Side-chain preferences of a minibinder against a Giardia trafficking protein particle complex subunit

A helical phenylalanine near the target's N-terminus, touched by every strand of the starting binder, was the most distinctive residue of this site. The target was a trafficking protein particle complex subunit from Giardia intestinalis, and the binder was a 77-residue miniprotein that met it with three strands and a helix. None of the binders was made or assayed, so all structures and outcomes are computed predictions.

Target sequence: MVGFNAEFFAVTYGAIVTSLLEELHDPGMVTKELDRMGFNIGQRCVDEYLANSSSICTKFHHTATGVLGGLKMFLGCASGTITGCEPECSAYTIFVENNPLEKYVKLPAQLDRLVYSQIVCGAIRGALSLIGYNVTVELIPAHNAMVHPLHLRVELQNEITESFAC

Starting binder sequence: NRSMEFTSEYLKDAEDDAEDEDDKKYVYRVTLTNTKGDKVITFVHIVEDTKKQREVADFLDMAYEEFNDVMEELRNQ

Computed backbone of the complex, before any changes:
Amino acid sequence: MVGFNAEFFAVTYGAIVTSLLEELHDPGMVTKELDRMGFNIGQRCVDEYLANSSSICTKFHHTATGVLGGLKMFLGCASGTITGCEPECSAYTIFVENNPLEKYVKLPAQLDRLVYSQIVCGAIRGALSLIGYNVTVELIPAHNAMVHPLHLRVELQNEITESFAC
Amino acid sequence: NRSMEFTSEYLKDAEDDAEDEDDKKYVYRVTLTNTKGDKVITFVHIVEDTKKQREVADFLDMAYEEFNDVMEELRNQ
């Protein structure tokens, strides 16, 4: 991220969110559209998003490394950690410092229903859905704040019975 | 009529002495065009970035395409 202009990145994504707010008028609906937009993005580039994974994940916990790799690739994040990713797990957590989408953003209180980085959750959900896993992806609120962390929980709801060679 | 376009155009290699290809920088023209009715606002920025940072721009480009799809759906309701 250091070599990329983080201010320009944040402003360009901010333009999308601002324009959605102007057109939809409902922060909750904007969050839903960001999630749907993310879902489609995730499906379009699942191979790149799940970097360093084999083209076939045989177990749910195998996906965690690929998801972190995709976050690093597409968001330019320097590092991150995975917790809870043990064999037979039904959920794991990913933590990444310095979320470039939110680095220069301060949301007023009336937008508390807006989940500004929901597009990332959608992208993870879309990618995992295409490779056979129906998941929920939830952003965990920051406590004891590191400035603008991306802290998310991926939880398996069910496996999709069809295999995709994506 | 509402649309947004984000483009990133390679211009040239940066004048640097990077030894590693992963650290070599390139100069790009990044253009954001926001159209609302008859009003068109264009923002152009010249950036100097590594090749890996271009992959981040791909995410934004896809997000702008999805935004335009959302706007088209709203127009057709």

Each candidate was built on the best design so far, called the incumbent, and compared with it.

The first candidate carried Tyr64Asn in the binder's helix, where the tyrosine lay against target Thr12 and Ile16 and hydrogen-bonded to the Thr12 backbone. With this substitution, the binder formed a predicted interaction that roughly matched the incumbent's. Asn64 only grazed Ile16, which suggested that the ring and its hydrogen bond were dispensable. The starting design stayed.

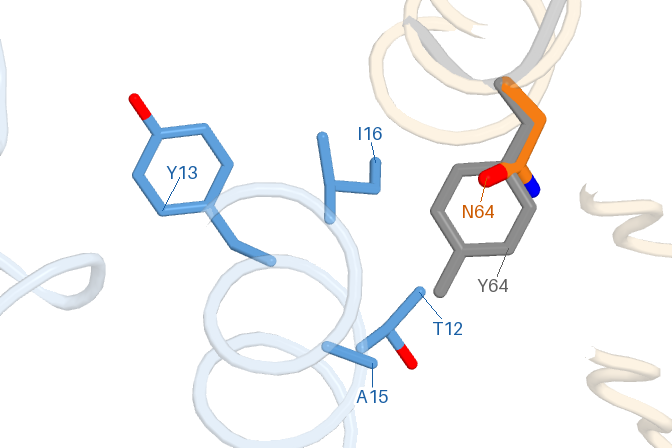
Tyr64Asn, with the old side chain in gray, the new one in orange, and target Thr12, Tyr13, Ala15 and Ile16 in blue. Dashes in these pictures mark polar contacts in a single prediction; the description keeps to bonds found in a majority of the models.

Glu65Tyr replaced a helix glutamate that formed a salt bridge with target Arg44. In the model, it seemed inconsequential for binding and was not kept. The tyrosine hardly reached Arg44, so the salt bridge had probably contributed little, as is common for ion pairs open to water.

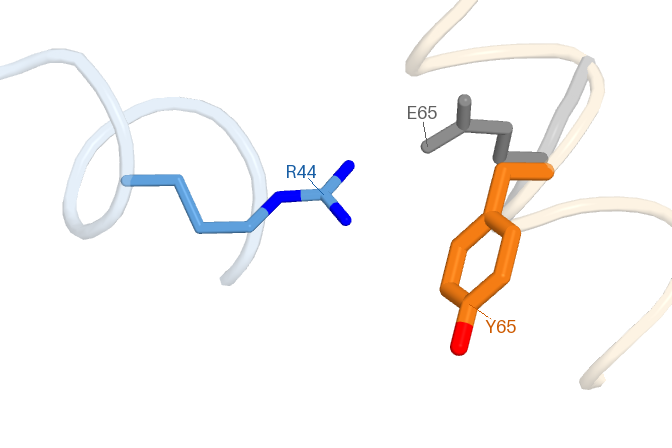
Glu65Tyr beside target Arg44.

Met4Leu and Phe59Glu came together. Met4, on the first strand, touched target Ala15 and Ile16, while Phe59, on the helix, sat among target Ile41, Phe74, Leu75 and Ile119. Introducing the pair lowered predicted binding, and it was dropped. The candidate could not be placed reliably on the target. Burying a carboxylate among hydrophobic residues was a likely cause, although neither substitution was tried alone.

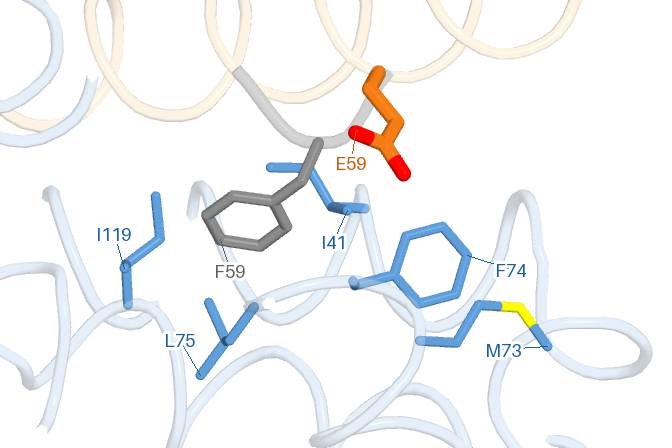
Phe59Glu laid onto the earlier design's pose, with target Ile41, Met73, Phe74, Leu75 and Ile119.

Glu66Lys reversed a charge on the helix. The glutamate rested against target Met37, Asn40 and Ile41, hydrogen-bonded to Asn40 and paired with Arg44. Carrying the lysine, the binder had a weaker computed interaction than the incumbent, which stayed. No dependable pose emerged, but a positive side chain near Arg44 would plausibly turn attraction into repulsion.

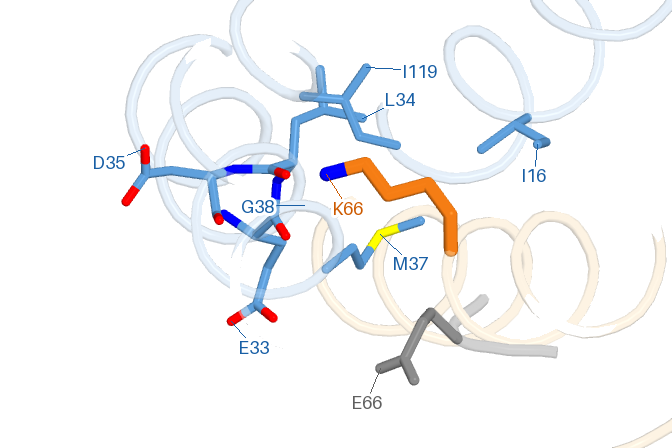
Glu66Lys laid onto the earlier design's pose, with target residues including Glu33, Leu34, Met37 and Gly38.

Arg2Lys altered the first strand, where the arginine hydrogen-bonded to target Ser19 and formed salt bridges with Glu22 and Glu23. The substitution appeared unfavorable to predicted binding and was set aside. The binder's placement became uncertain. Since lysine kept the charge, the reach and hydrogen-bonding geometry of arginine's guanidinium group probably mattered.

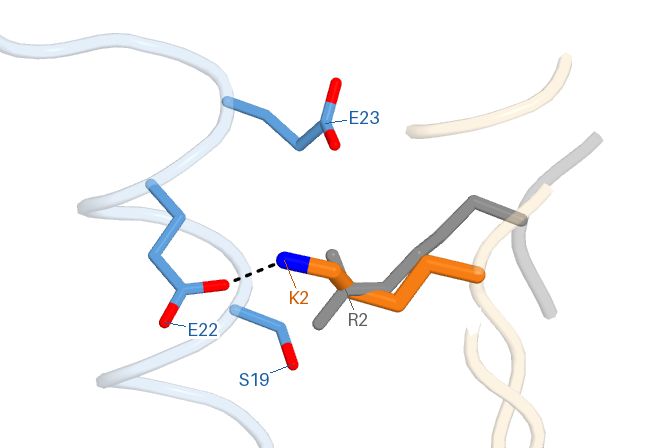
Arg2Lys with target Ser19, Glu22 and Glu23.

The next candidate combined His45Trp and Tyr64Val. His45, on the third strand, touched target Phe8, the phenylalanine shared by the strands, and Tyr64 met target Thr12 and Ile16. Introducing both reduced modelled binding, and the incumbent remained. Without a trustworthy pose, there were no contacts to explain the loss or assign it to either substitution.

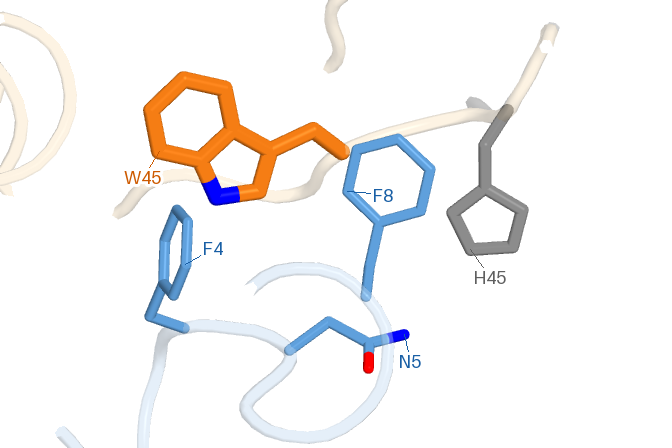
His45Trp laid onto the earlier design's pose, with target Phe4, Asn5 and Phe8.

Asp49Leu replaced a third-strand aspartate that lay against target Phe4. Carrying it, the binder formed a far stronger predicted interaction and became the incumbent. Leu49 only brushed target Asn5, and binder Gln53 and Phe67 lost some packing, so the contacts did not explain the gain. One possibility was that removing a charge beside an aromatic patch eased the cost of shedding water.

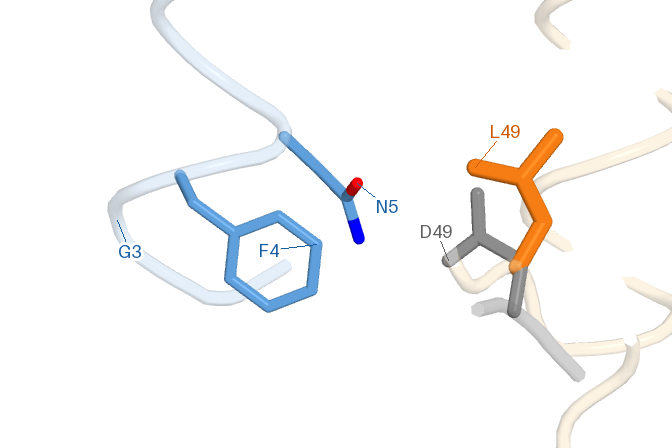
Asp49Leu with target Gly3, Phe4 and Asn5.

Arg2Lys, Val56Met and Glu66Gln were then made together. Arg2 engaged target Ser19, Glu22 and Glu23; Val56, on the helix, touched target Phe9, Phe74 and Leu75; and Glu66 met target Met37, Asn40 and Ile41. The set seemed unfavorable to computed binding and was discarded. Lys2 kept only the salt bridge to Glu22, Met56 traded Phe74 for Gly76, and Gln66 preserved the glutamate's contacts. The thinner network at position 2 fitted the earlier result for lysine alone, though the other substitutions may have contributed.

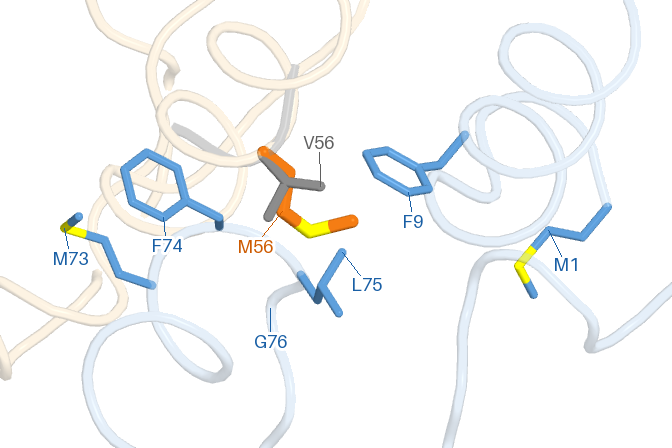
Val56Met with target residues including Phe9, Phe74, Leu75 and Gly76.

Glu55Phe changed a helix glutamate that leaned on target Met73. Introducing it raised predicted binding, and it was carried forward. Phe55 kept the Met73 contact and also reached target Phe74. An aromatic ring presumably suited these nonpolar side chains better than a carboxylate did.

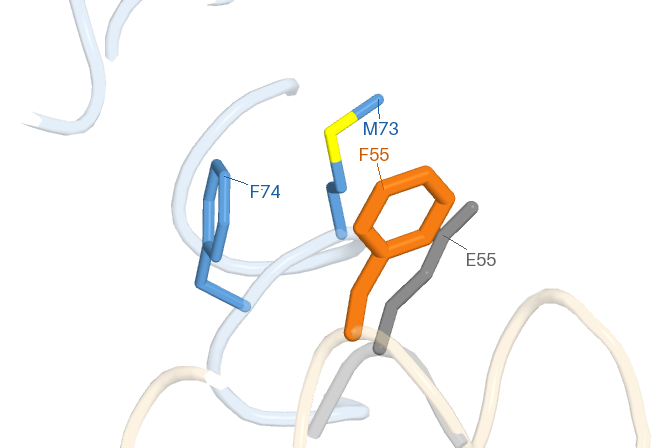
Glu55Phe with target Met73 and Phe74.

Leu60Glu and Met62Tyr both fell in the helix, where Leu60 touched target Phe9 and Thr12, and Met62 touched target Ile41 and Arg44. With the pair, the modelled interaction was far weaker than that of the incumbent, which stayed. Glu60 retained only Phe9, Tyr62 added target Cys45, and binder Phe59 lost target Ile119. A charge pressed against Phe9 was a plausible cause, but the tyrosine's bulk could not be excluded.

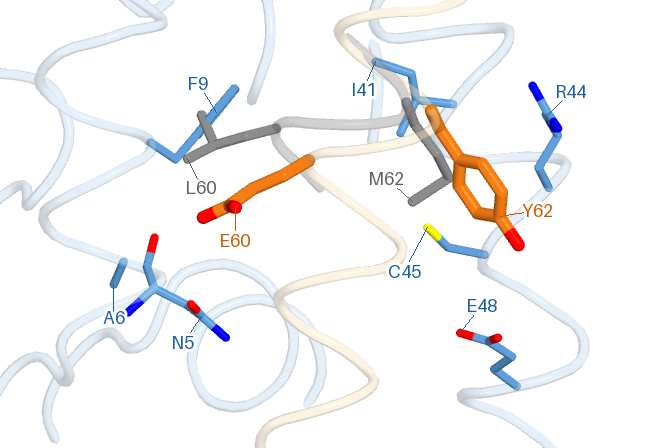
Met62Tyr and Leu60Glu with target residues including Phe9, Ile41, Arg44 and Cys45.

Leu60Asn changed only that leucine, with its contacts to target Phe9 and Thr12. It appeared highly unfavorable to predicted binding and was rejected. Asn60 still touched Phe9 and even hydrogen-bonded to Thr12, while binder Phe6 lost Thr12 and binder His45 lost target Phe8. Together with the glutamate result, this suggested that position 60 needed a hydrophobic side chain and that a hydrogen bond could not repay the burial of a polar group.

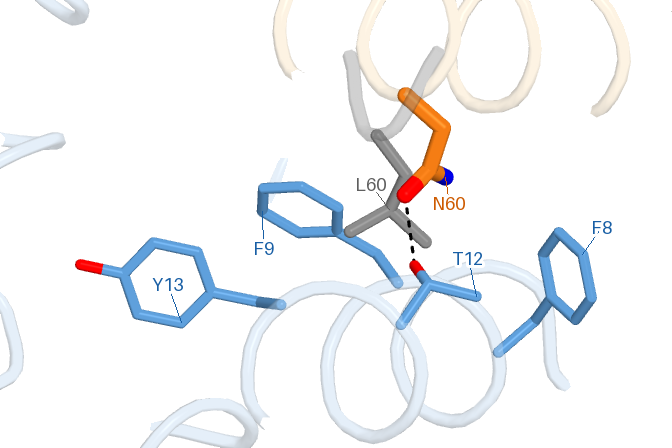
Leu60Asn with target Phe8, Phe9, Thr12 and Tyr13.

His45Trp was next paired with Ala57Leu. His45 rested on target Phe8, and Ala57, in the helix, scarcely reached target Phe9. Introducing the two increased computed binding, and both entered the incumbent. Trp45 spread across target Phe8, Val11 and Thr12, and Leu57 also met Phe8. Fuller coverage of this patch probably helped, though the credit could not be divided. The same tryptophan had appeared in a losing candidate, so its partner or the surrounding design evidently mattered.

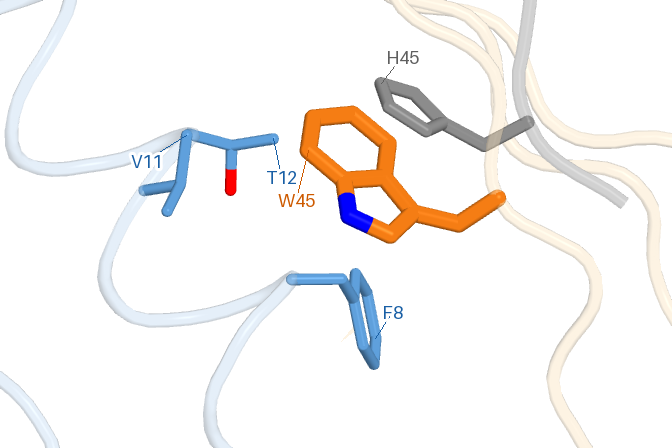
His45Trp with target Phe8, Val11 and Thr12.

Arg2Asn came with Asp61Glu. Arg2 lay against target Ser19 and paired with Glu22 and Glu23, whereas Asp61, in the helix, had no consistent target partner. Carrying both, the binder formed a weaker predicted interaction than the incumbent, and neither was kept. Asn2 merely skimmed Glu23, binder Lys36 lost its salt bridge to that residue, and Glu61 found no lasting contact. Losing the arginine's ion pairs was the likelier explanation.

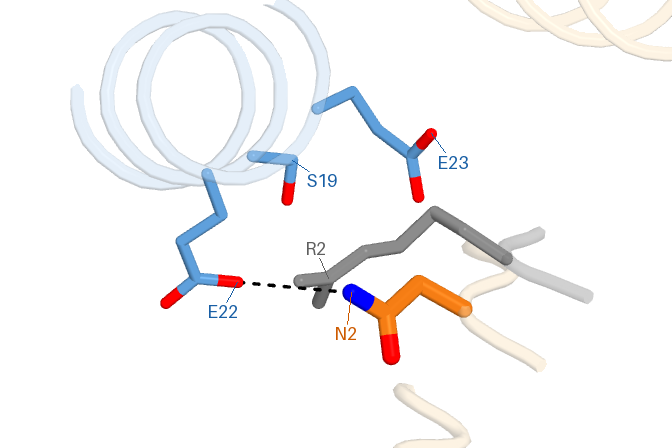
Arg2Asn with target Ser19, Glu22 and Glu23.

Val56Ile, Met62Leu and Tyr64Val changed the helix together. Val56 touched target Phe4, Phe9, Phe74 and Leu75; Met62 touched target Ile41, Arg44 and Cys45; and Tyr64 still met target Thr12 and Ile16. The combination seemed favorable to modelled binding and became the incumbent. Ile56 lay against target Phe9 and Gly76, Leu62 kept Ile41 and Arg44, and Val64 made only glancing contact. Elsewhere, binder Arg2 and Asn34 gained hydrogen bonds to target Ser19, and binder Phe43 reached target Val11. Since the substituted positions lost contacts overall, a subtle reseating of the binder may have produced the gain.

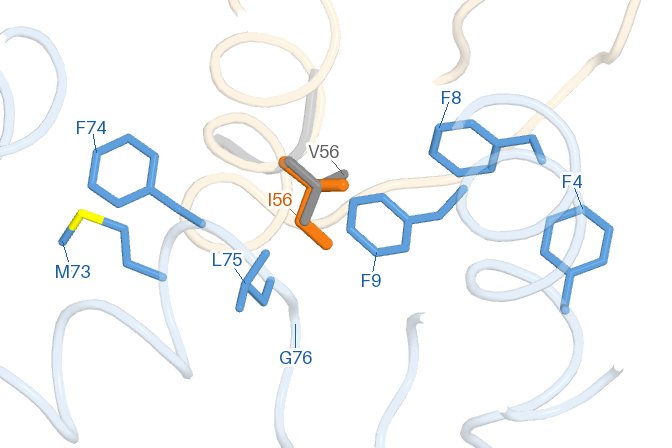
Val56Ile with target residues including Phe4, Phe9, Phe74, Leu75 and Gly76.

Leu57Tyr replaced the helix leucine resting on target Phe8. Introducing it left predicted binding essentially intact, and the leucine stayed. Tyr57 had little contact with Phe8, but binder Phe6 now met that ring. Either the neighbors compensated or position 57 contributed little by itself.

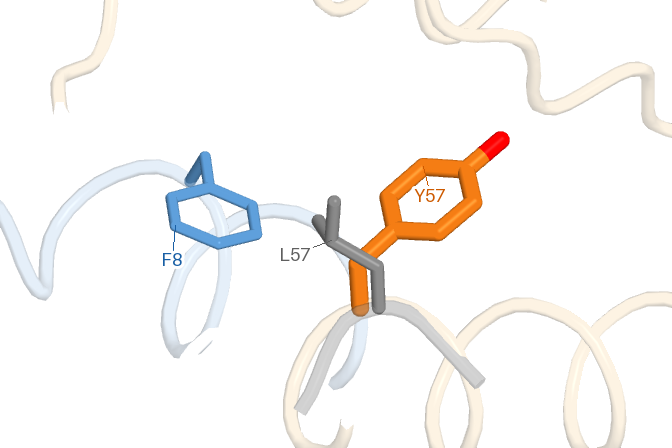
Leu57Tyr beside target Phe8.

Ile56Val and Val64Trp followed. Ile56 touched target Phe9 and Gly76, and Val64 sat at the fringe of target Thr12 and Ile16. With both substitutions, the computed interaction was weaker than the incumbent's, and they were dropped. Val56 met Phe9 and Leu75 of the target, Trp64 lay on target Ala15 and Ile16, and binder Arg2 lost its hold on target Ser19 and its packing against Glu23. The bulky indole may have disturbed the first strand, although the smaller residue at 56 could also have been responsible.

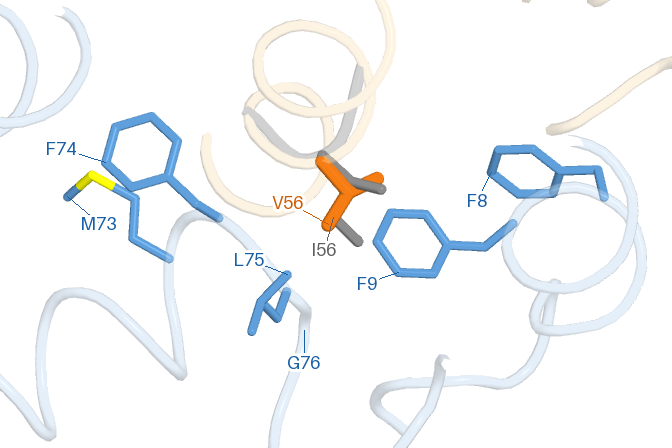
Ile56Val with target residues including Phe9, Phe74, Leu75 and Gly76.

Leu62Met restored the original residue where the leucine touched target Ile41 and Arg44. It seemed to make little difference to predicted binding, so the leucine remained. Met62 added target Cys45 without evident benefit, which implied that Met62Leu had not driven the earlier gain.

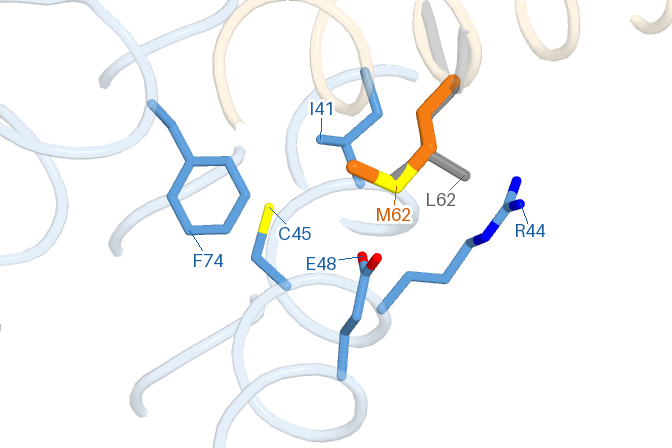
Leu62Met with target Ile41, Arg44, Cys45, Glu48 and Phe74.

The best design overall carried His45Trp, Asp49Leu, Glu55Phe, Val56Ile, Ala57Leu, Met62Leu and Tyr64Val. It was predicted to bind far better than the start, and its interface was modelled with confidence.

Final binder sequence: NRSMEFTSEYLKDAEDDAEDEDDKKYVYRVTLTNTKGDKVITFVWIVELTKKQRFILDFLDLAVEEFNDVMEELRNQ

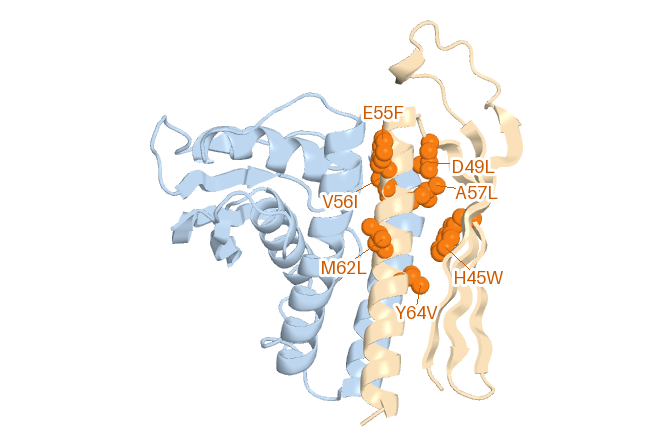
The final complex, with the target in pale blue, the binder in pale orange, and side chains that differ from the start as orange spheres.

The predictions favored a hydrophobic binder face over target Phe8, Phe9 and the stretch from Met73 to Leu75. In the final model, binder Trp45, Val47, Leu49, Leu57 and Leu60 surrounded Phe8, while binder Phe55, Ile56 and Phe59 covered the adjoining surface. Single substitutions gave the firmest support to leucine at 49 and 60 and phenylalanine at 55. The evidence for Trp45, Ile56 and Phe59 came only from combinations.

Around that core, the predictions favored arginine at binder position 2, facing target Ser19, Glu22 and Glu23, and glutamate over lysine at 66, beside target Asn40. Binder positions 57, 62, 64 and 65 each tolerated a replacement. The models argued against acidic or polar side chains at 60, acids at 49 and 55, a shorter side chain at 2 and a positive charge at 66, and less certainly against glutamate at 59 and tryptophan at 64.